# Small Side Chains, Charges and a Greasy Groove: Designing a Minibinder for RPA3

The target is replication factor A protein 3 from Gigasporaceae, possibly only one domain of it. In well-studied organisms, this protein is the smallest subunit of the complex that coats single-stranded DNA.

Target sequence: MSSENPRSPRINSALRAKYRGETVRLIGKVLEASSKTAKLEASDKGQVQVVLKPGLDEPLNPESYIEVIGRVNDDLSIKEYNHLAIRDPFDLEAYDLAVQLWQRYPNIF

The binder is an 81-residue minibinder whose first two helices face the target.

Starting binder sequence: SQIEKDMPLFALAIYPLIMIGETPEHIKKVLDKILPYFKKLSRKRKIRFLNSVKYYYKSMPEEYKPVIKEFIEKLEKVINQ

A model of the two together, with the target as the first chain:
């Protein structure tokens, strides 16, 4: 878990390779989920496997949007530390443009 | 500079930060870091950026509006000098 500012970087599926072994934030649409894993469609349309934190209070709903905070494994899956529900109207394509801009200017955003 | 060329997109980048729960205090820090680069823009680019910020201001949650309104006022002051 990140312990200091700046916060963990917000990434899309393609950026996972840059951040192996690091804690990241990734938003995606839940495509399918079990008690132990989920598959998300990230903002660049790539699919991301997530190893879910044990003790999930409610199962993840397909077609919902979440932000996962977690560590990128060597196989590019993400080990979840936590997740947050995204409830407002959310344009994933516009978010991907923002992700790319935030990557270019990490000292501003 | 590249950041000056990218400035028209910065209003787009701020709104998602708000929607995913960044604090008003963090948003203010971001805006403070943008302002010096805004001052270097051509008048036409300054006006485009201001209009983008005003567009997103209309739909922002109430707790963020004071920070964004203060920023808009700073941008207008720069343009009117």
């Amino acid at each position: 878990m990140s312990s200091e500012n700046p916060r963990s970087p917000r990434i899309n599926s393609a950026l996972r390779a840059k951040y192996r072994g690091e804690t990241v934030r990734l938003i995606g649409k839940v495509l399918e989920a079990s008690s132990k894993t989920a598959k998300l469609e990230a903002s660049d349309k790539g699919q991301v496997q997530v190893v879910l934190k044990p003790g999930l209070d409610e199962p993840l709903n397909p077609e919902s949007y979440i932000e996962v905070i977690g560590r990128v494994n060597d196989d590019l899956s993400i080990k979840e530390y936590n997740h947050l529900a995204i409830r407002d109207p959310f344009d994933l394509e516009a978010y991907d443009l923002a992700v790319q801009l935030w990557q270019r200017y990490p000292n501003i955003f | 500079s590249q950041i000056e060329k990218d400035m028209p997109l910065f209003a787009l980048a701020i709104y998602p930060l708000i929607m995913i729960g960044e604090t008003p205090e963090h948003i203010k820090k971001v805006l403070d870091k943008i302002l010096p680069y805004f001052k270097k823009l051509s008048r036409k680019r300054k006006i485009r950026f201001l209009n983008s910020v005003k567009y997103y201001y209309k739909s922002m949650p109430e707790e963020y509006k004071p920070v964004i309104k203060e920023f808009i006022e700073k941008l207008e002051k720069v343009i009117n000098q």

The site centers on a target helix offering A94, Y95, L97, A98, L101, W102 and R104. Nearby loops add R7, R10, I86, F90 and D91, plus the tail residues Y105, N107, I108 and F109; I27 comes from a strand. It is a largely greasy, aromatic surface edged with positive charge. Every structure and every binding effect described here was computed, not measured, so whether any design really binds is unknown.

Each step below was compared with the reference, meaning the best design so far.

## Step 1: Q2→M, F10→I, E22→L

These three mutations together were predicted to be tolerated, scoring about level with the reference, which stayed unchanged. On helix 1, M2 kept the backbone hydrogen bond to the target's Y105, which does not depend on the side chain. I10 still touched L101 and F109 but lost F10's contacts with Y105 and I108. In the loop, L22 gave up E22's salt bridges with R7 and R10. The hydrophobic I10 may have preserved enough greasy contact, but the three effects cannot be separated.

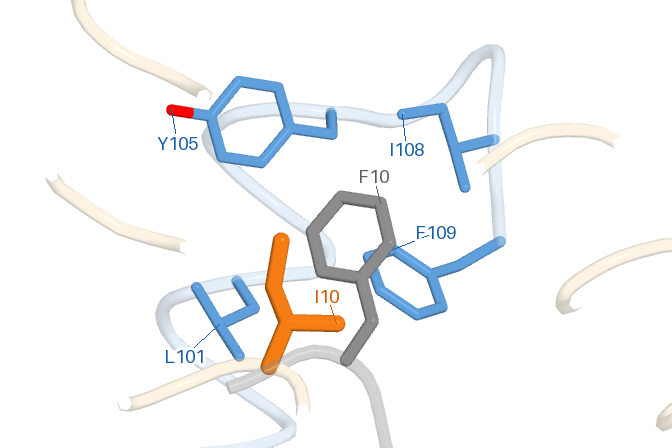
F10→I beside the target's L101, Y105, I108 and F109, with the old side chain gray, the new one orange and the target's residues blue. Each close-up shows one of several predicted models, with close polar atoms joined by dashes; only those that persist from model to model count as bonds in the text.

## Step 2: K33→M

This helix 2 mutation made almost no difference to predicted binding, and the reference stayed. K33's side chain had hydrogen-bonded to the backbone of the target's N107 while resting against I108. M33 lost that bond but touched both residues. Methionine's greasy side chain probably compensated for the missing polar contact.

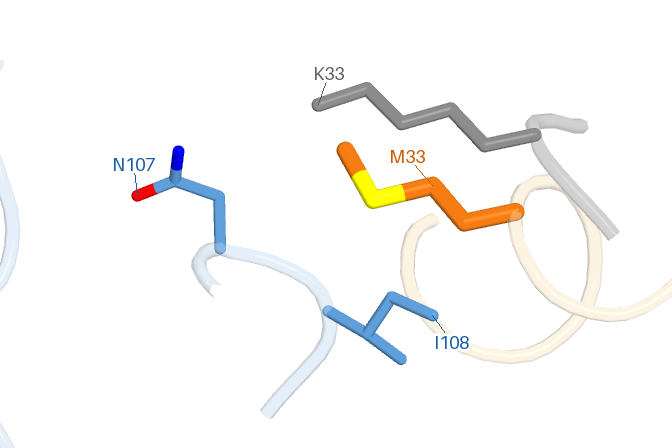
K33→M next to the target's N107 and I108.

## Step 3: A13→K

The predicted effect was negative, so A13 was retained. This helix 1 alanine lay against the target's L101 and F109, while its backbone hydrogen-bonded to W102. With K13, the model settled on no reliable placement, leaving no new contacts to interpret. A long, charged side chain probably fits poorly at a small position facing greasy residues.

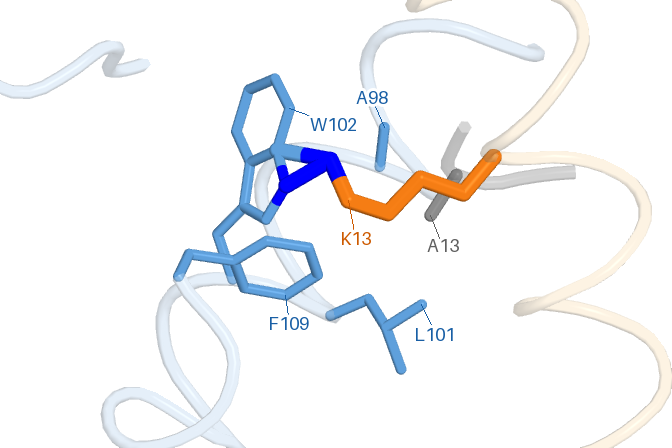
A13→K facing the target's A98, L101, W102 and F109.

## Step 4: I3→L, F10→M, A13→G

By the score, this trio was neither superior nor inferior to any meaningful degree, and the reference carried on. L3 made only slight contact with the target's Y105, where I3 had packed and formed a backbone hydrogen bond. M10 kept L101, Y105 and F109 but not I108. G13 kept its backbone bond to W102 without side-chain packing. Methionine is also hydrophobic, which may explain part of the tolerance, though the mutations were not tested separately here.

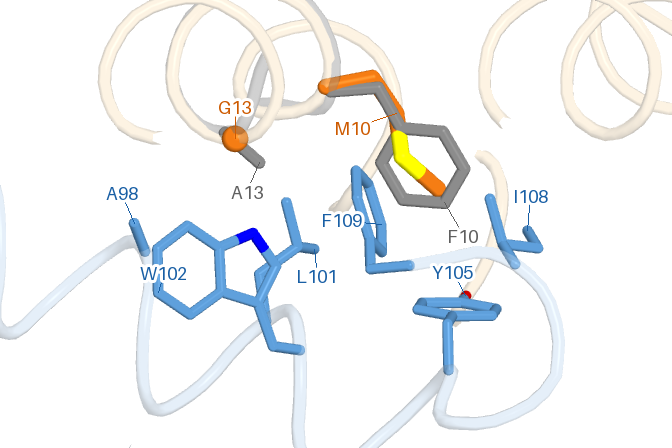
F10→M and A13→G near the target's A98, L101, W102, Y105, I108 and F109.

## Step 5: I3→V

Predicted binding was essentially unchanged, and I3 stayed in the reference. V3, near the start of helix 1, only grazed the target's Y105, losing I3's firmer packing and backbone hydrogen bond. The two side chains are similarly greasy and differ little in size, which may be why the exchange was tolerated.

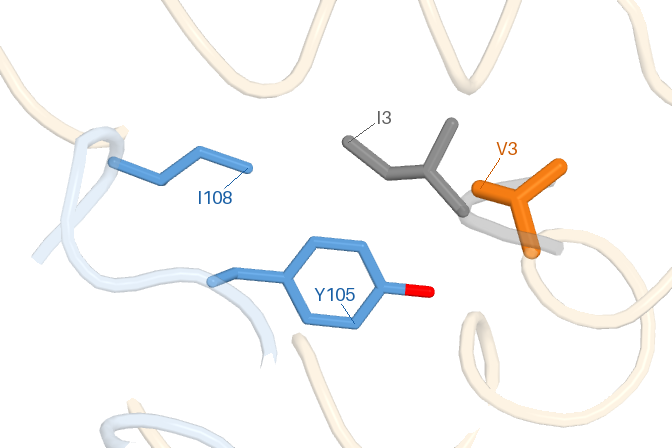
I3→V beside the target's Y105 and I108.

## Step 6: A13→S

Serine was predicted to be tolerated, with no clear gain or loss, so the reference did not change. S13 made only light contact with the target's A98, L101, W102 and F109, and A13's backbone bond to W102 was no longer seen. Serine is polar but small, so it probably still fits where the larger K13 did not.

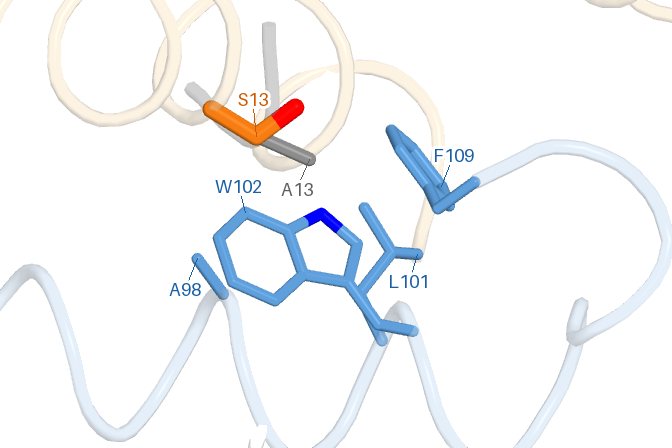
A13→S among the target's A98, L101, W102 and F109.

## Step 7: I3→F, D6→I, V30→W

Together these mutations were predicted to be damaging, and none was kept. In the reference, I3 packed on the target's Y105; D6 formed a salt bridge with R104 and a hydrogen bond to Y105; and V30, on helix 2, packed on F109. The variant had no dependable pose, so its contacts cannot be read. Losing D6's negative charge opposite R104 is a plausible contributor, but the two bulky aromatics could matter as much.

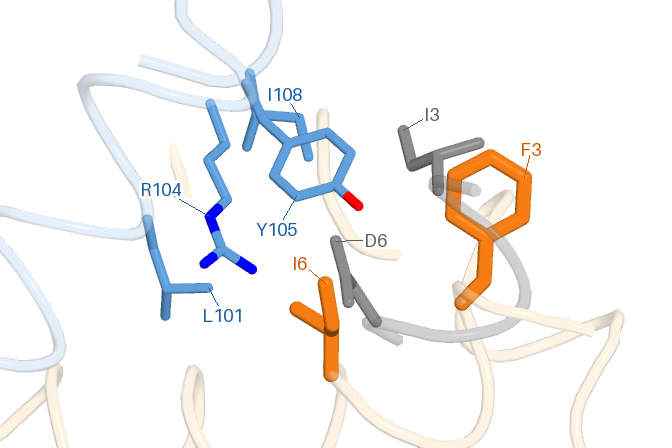
I3→F and D6→I near the target's L101, R104, Y105 and I108.

## Step 8: F10→M

Tested alone, this mutation left predicted binding about where it was, and F10 remained in the reference. M10 still packed on the target's L101 and Y105 but lost I108 and F109. Elsewhere, the binder's M19 picked up R87. As a sizable hydrophobic residue, methionine could plausibly stand in for phenylalanine here.

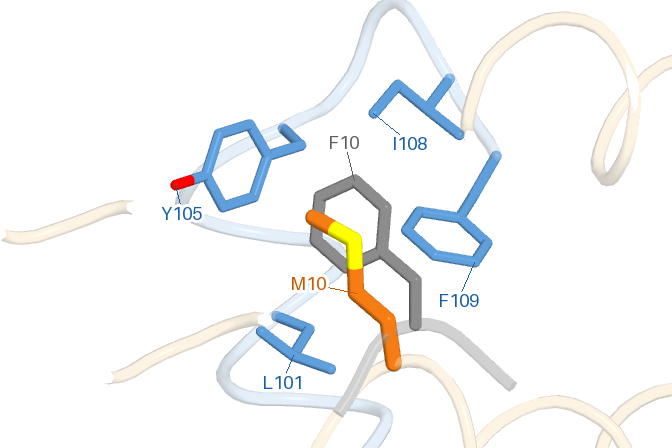
F10→M with the target's L101, Y105, I108 and F109.

## Step 9: A13→E

Glutamate brought a predicted loss, and A13 stayed. The alanine's packing on the target's L101 and F109, and its backbone bond to W102, gave way to a model without a trustworthy pose. K13 had also fared worse despite its opposite charge, so the shared problem is probably a long, charged side chain rather than the sign of the charge.

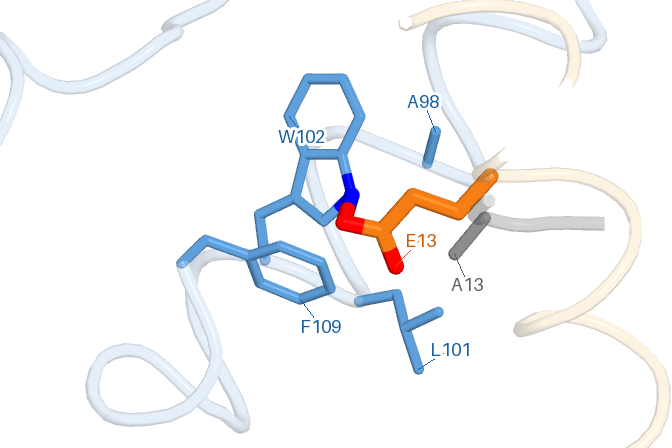
A13→E against the target's A98, L101, W102 and F109.

## Step 10: F10→P

Proline was inferior by the score, and the reference kept F10. The phenylalanine had touched the target's L101, Y105, I108 and F109; P10 gave no pose firm enough to show what replaced them. Proline commonly disrupts the middle of a helix, which is a likely reason, since isoleucine and methionine had been tolerated here.

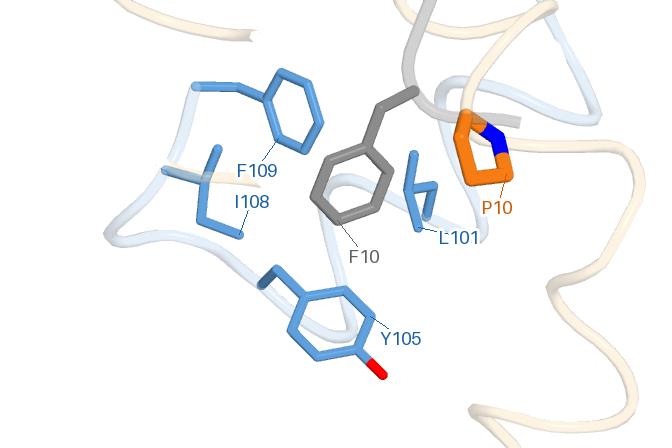
F10→P at the target's L101, Y105, I108 and F109.

## Step 11: I3→L, D6→P, L9→A

Predicted binding was weaker with this combination, which was set aside. It removed D6's salt bridge with the target's R104 and its hydrogen bond to Y105, and trimmed L9, which had only lightly touched L101. No confident arrangement emerged. A proline within helix 1 and the lost charge are both reasonable suspects, but neither was isolated.

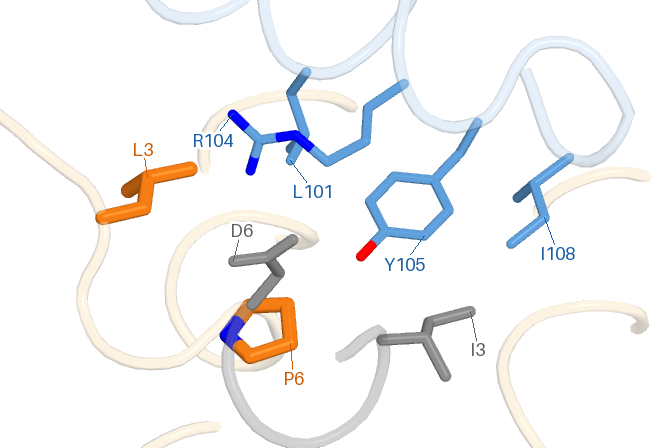
I3→L and D6→P, laid onto the earlier design's pose, near the target's L101, R104, Y105 and I108.

## Step 12: P16→Q

This mutation was predicted to be strongly advantageous, and Q16 entered the reference. Both P16 and Q16, on helix 1, packed on the target's Y95, A98 and W102, so direct contacts do not explain the large gain. Around them, the binder's L9 gained L101 and I20 gained W102, while F10 lost L101. One possible reason is that glutamine suits a helix better than proline.

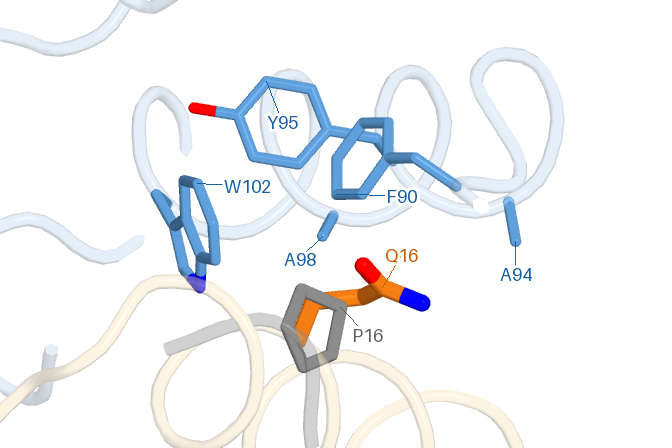
P16→Q by the target's F90, A94, Y95, A98 and W102.

## Step 13: I20→A

Another predicted gain followed, and A20 joined Q16 in the reference. I20, at the end of helix 1, had packed on the target's R10, Y95 and W102; A20 touched F90 and Y95 instead. Nearby, the binder's M19 also reached F90, and F10 regained L101. The smaller side chain may have eased crowding, though the contacts do not prove it.

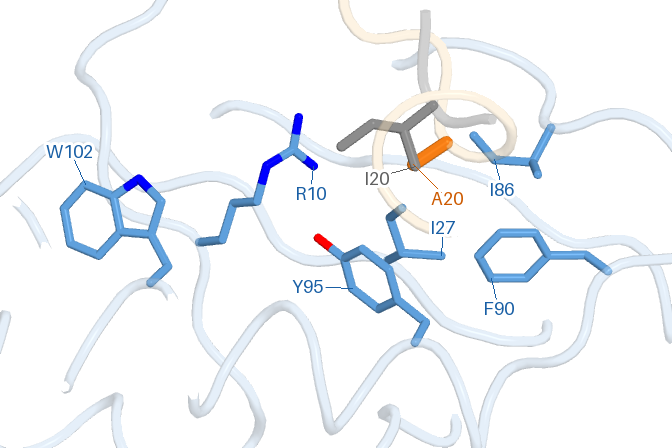
I20→A near the target's R10, I27, I86, F90, Y95 and W102.

## Step 14: V30→I

The score barely moved, so V30 remained. Both valine and isoleucine packed on the target's F109 from helix 2. H26 gained contact with W102, while I34 lost I108. Swapping one greasy, branched side chain for a slightly larger one probably changed too little to matter.

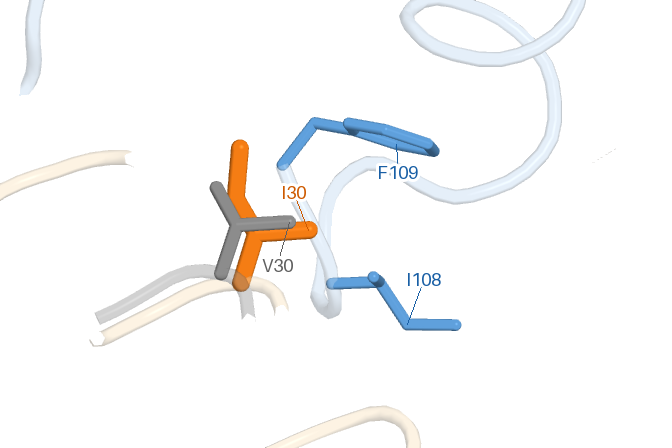
V30→I against the target's I108 and F109.

## Step 15: M7→F, A13→G, H26→Y

The combination was superior by the score, and all three mutations were carried forward. F7, like M7, made no steady contact with the target. G13 lost A13's packing on F109 but showed a backbone bond to W102. Y26 kept a side-chain hydrogen bond to the backbone of F109 and added packing on R7. Meanwhile, K33 lost its bond to N107's backbone. Y26's larger aromatic ring may have helped, but no single mutation can claim the gain.

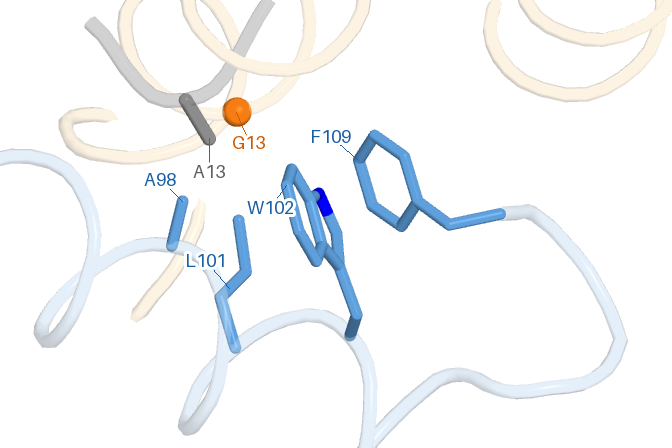
A13→G beside the target's A98, L101, W102 and F109.

## Step 16: L9→V

Valine was predicted to be tolerated without improving on the reference, so L9 stayed. On helix 1, L9 packed on the target's L101, whereas V9 only skimmed it. Both are hydrophobic, which probably softened the effect of the smaller side chain.

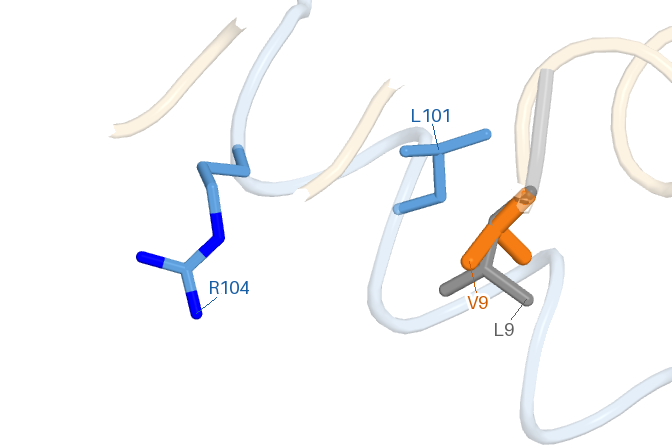
L9→V near the target's L101 and R104.

## Step 17: D6→K, L9→V, A20→S

This trio carried a large predicted loss, and the reference was unchanged. K6 kept packing on the target's Y105 but lost D6's salt bridge with R104 and hydrogen bond to Y105. V9 still packed on L101, and S20 packed on R10. Putting a positive lysine near the positive R104 is the likeliest problem, especially as L9→V had been tolerated alone, but A20→S was never tested by itself.

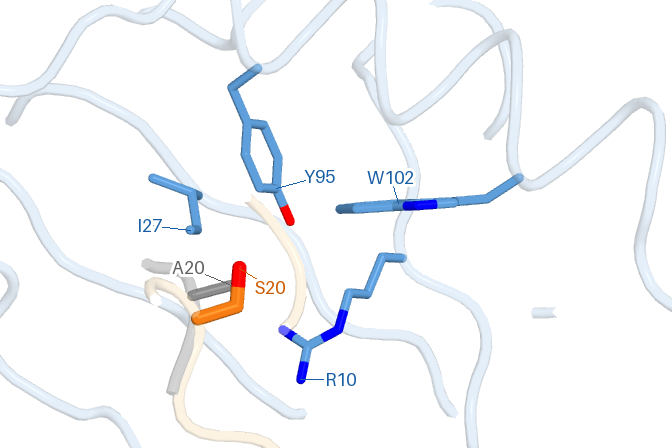
A20→S around the target's R10, I27, Y95 and W102.

## Step 18: G13→F

Predicted binding became much weaker, and G13 was kept. F13 packed on the target's A98, L101, W102 and F109, yet the backbone bond to W102 disappeared, as did the binder's L9 contact with L101. More contact at this position did not mean a better score. The ring was probably too bulky for a spot where alanine, serine and glycine had been accepted.

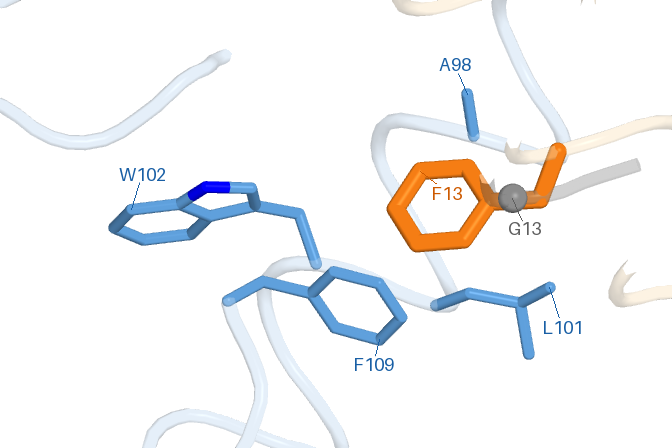
G13→F facing the target's A98, L101, W102 and F109.

## Step 19: L17→I, E22→F, Y37→H

These mutations were together predicted to be highly damaging, so none was adopted. I17 moved from the target's W102 to A98. F22 still packed on R10 but lost E22's salt bridges with R7 and R10, while H37 kept Y37's contact with I108. G13's backbone bond to W102 also vanished. Losing the negative charge beside two arginines may have contributed, but the cause was not isolated.

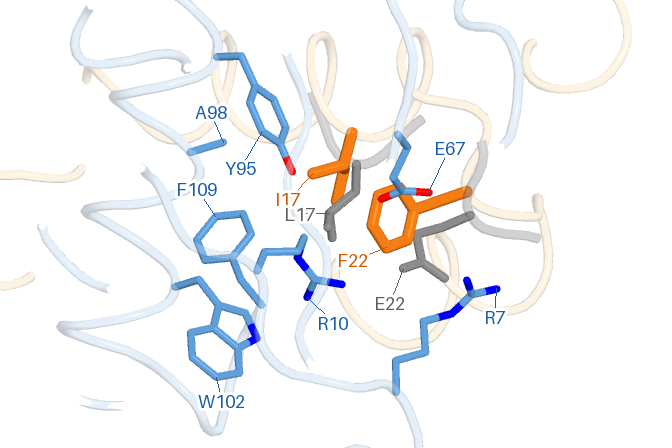
L17→I and E22→F near the target's R7, R10, E67, Y95, A98, W102 and F109.

## The best design

The best design was the reference from Step 15, carrying M7→F, A13→G, P16→Q, I20→A and H26→Y. Its predicted binding was far stronger than the starting design's.

Best binder sequence: SQIEKDFPLFALGIYQLIMAGETPEYIKKVLDKILPYFKKLSRKRKIRFLNSVKYYYKSMPEEYKPVIKEFIEKLEKVINQ

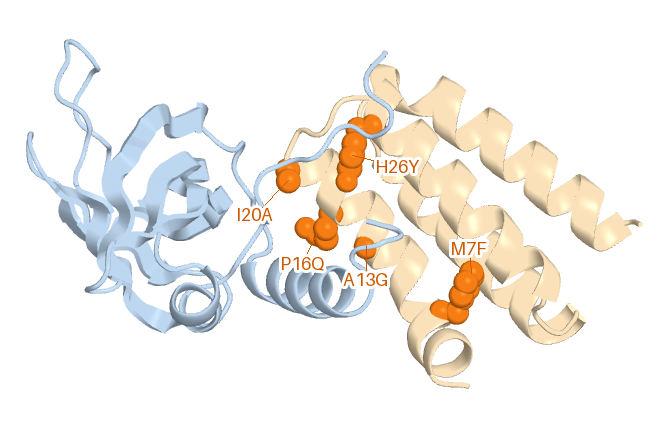
The whole complex, with the target pale blue, the binder pale orange and the side chains that differ from the start shown as orange spheres.

## What this target wants from a binder

The predictions favor a helix 1 that combines greasy contacts with well-placed polar ones. Positions 3, 9 and 10 face Y105, L101 and the target's tail. They favor hydrophobic side chains, with some freedom in shape; proline at 10 is best avoided.

Position 13 favors something small. Glycine, alanine and serine were compatible with good scores, while lysine, glutamate and phenylalanine were not. At 16, glutamine was clearly preferred to proline, and at 20, alanine was preferred to isoleucine.

An aspartate at 6 suits R104 and Y105. Every replacement there accompanied a loss, though always alongside other mutations. A glutamate at 22 can pair with R7 and R10, but the evidence is mixed: one combination without it was tolerated, another was not.

On helix 2, a modest greasy residue at 30 suits F109, and position 33 accepts lysine or methionine near I108. Tyrosine at 26 is promising, but its benefit was never separated from its companions'. Above all, the predictions favor fit over sheer contact: avoid bulk or charge at 13, and avoid placing positive charge near the target's arginines.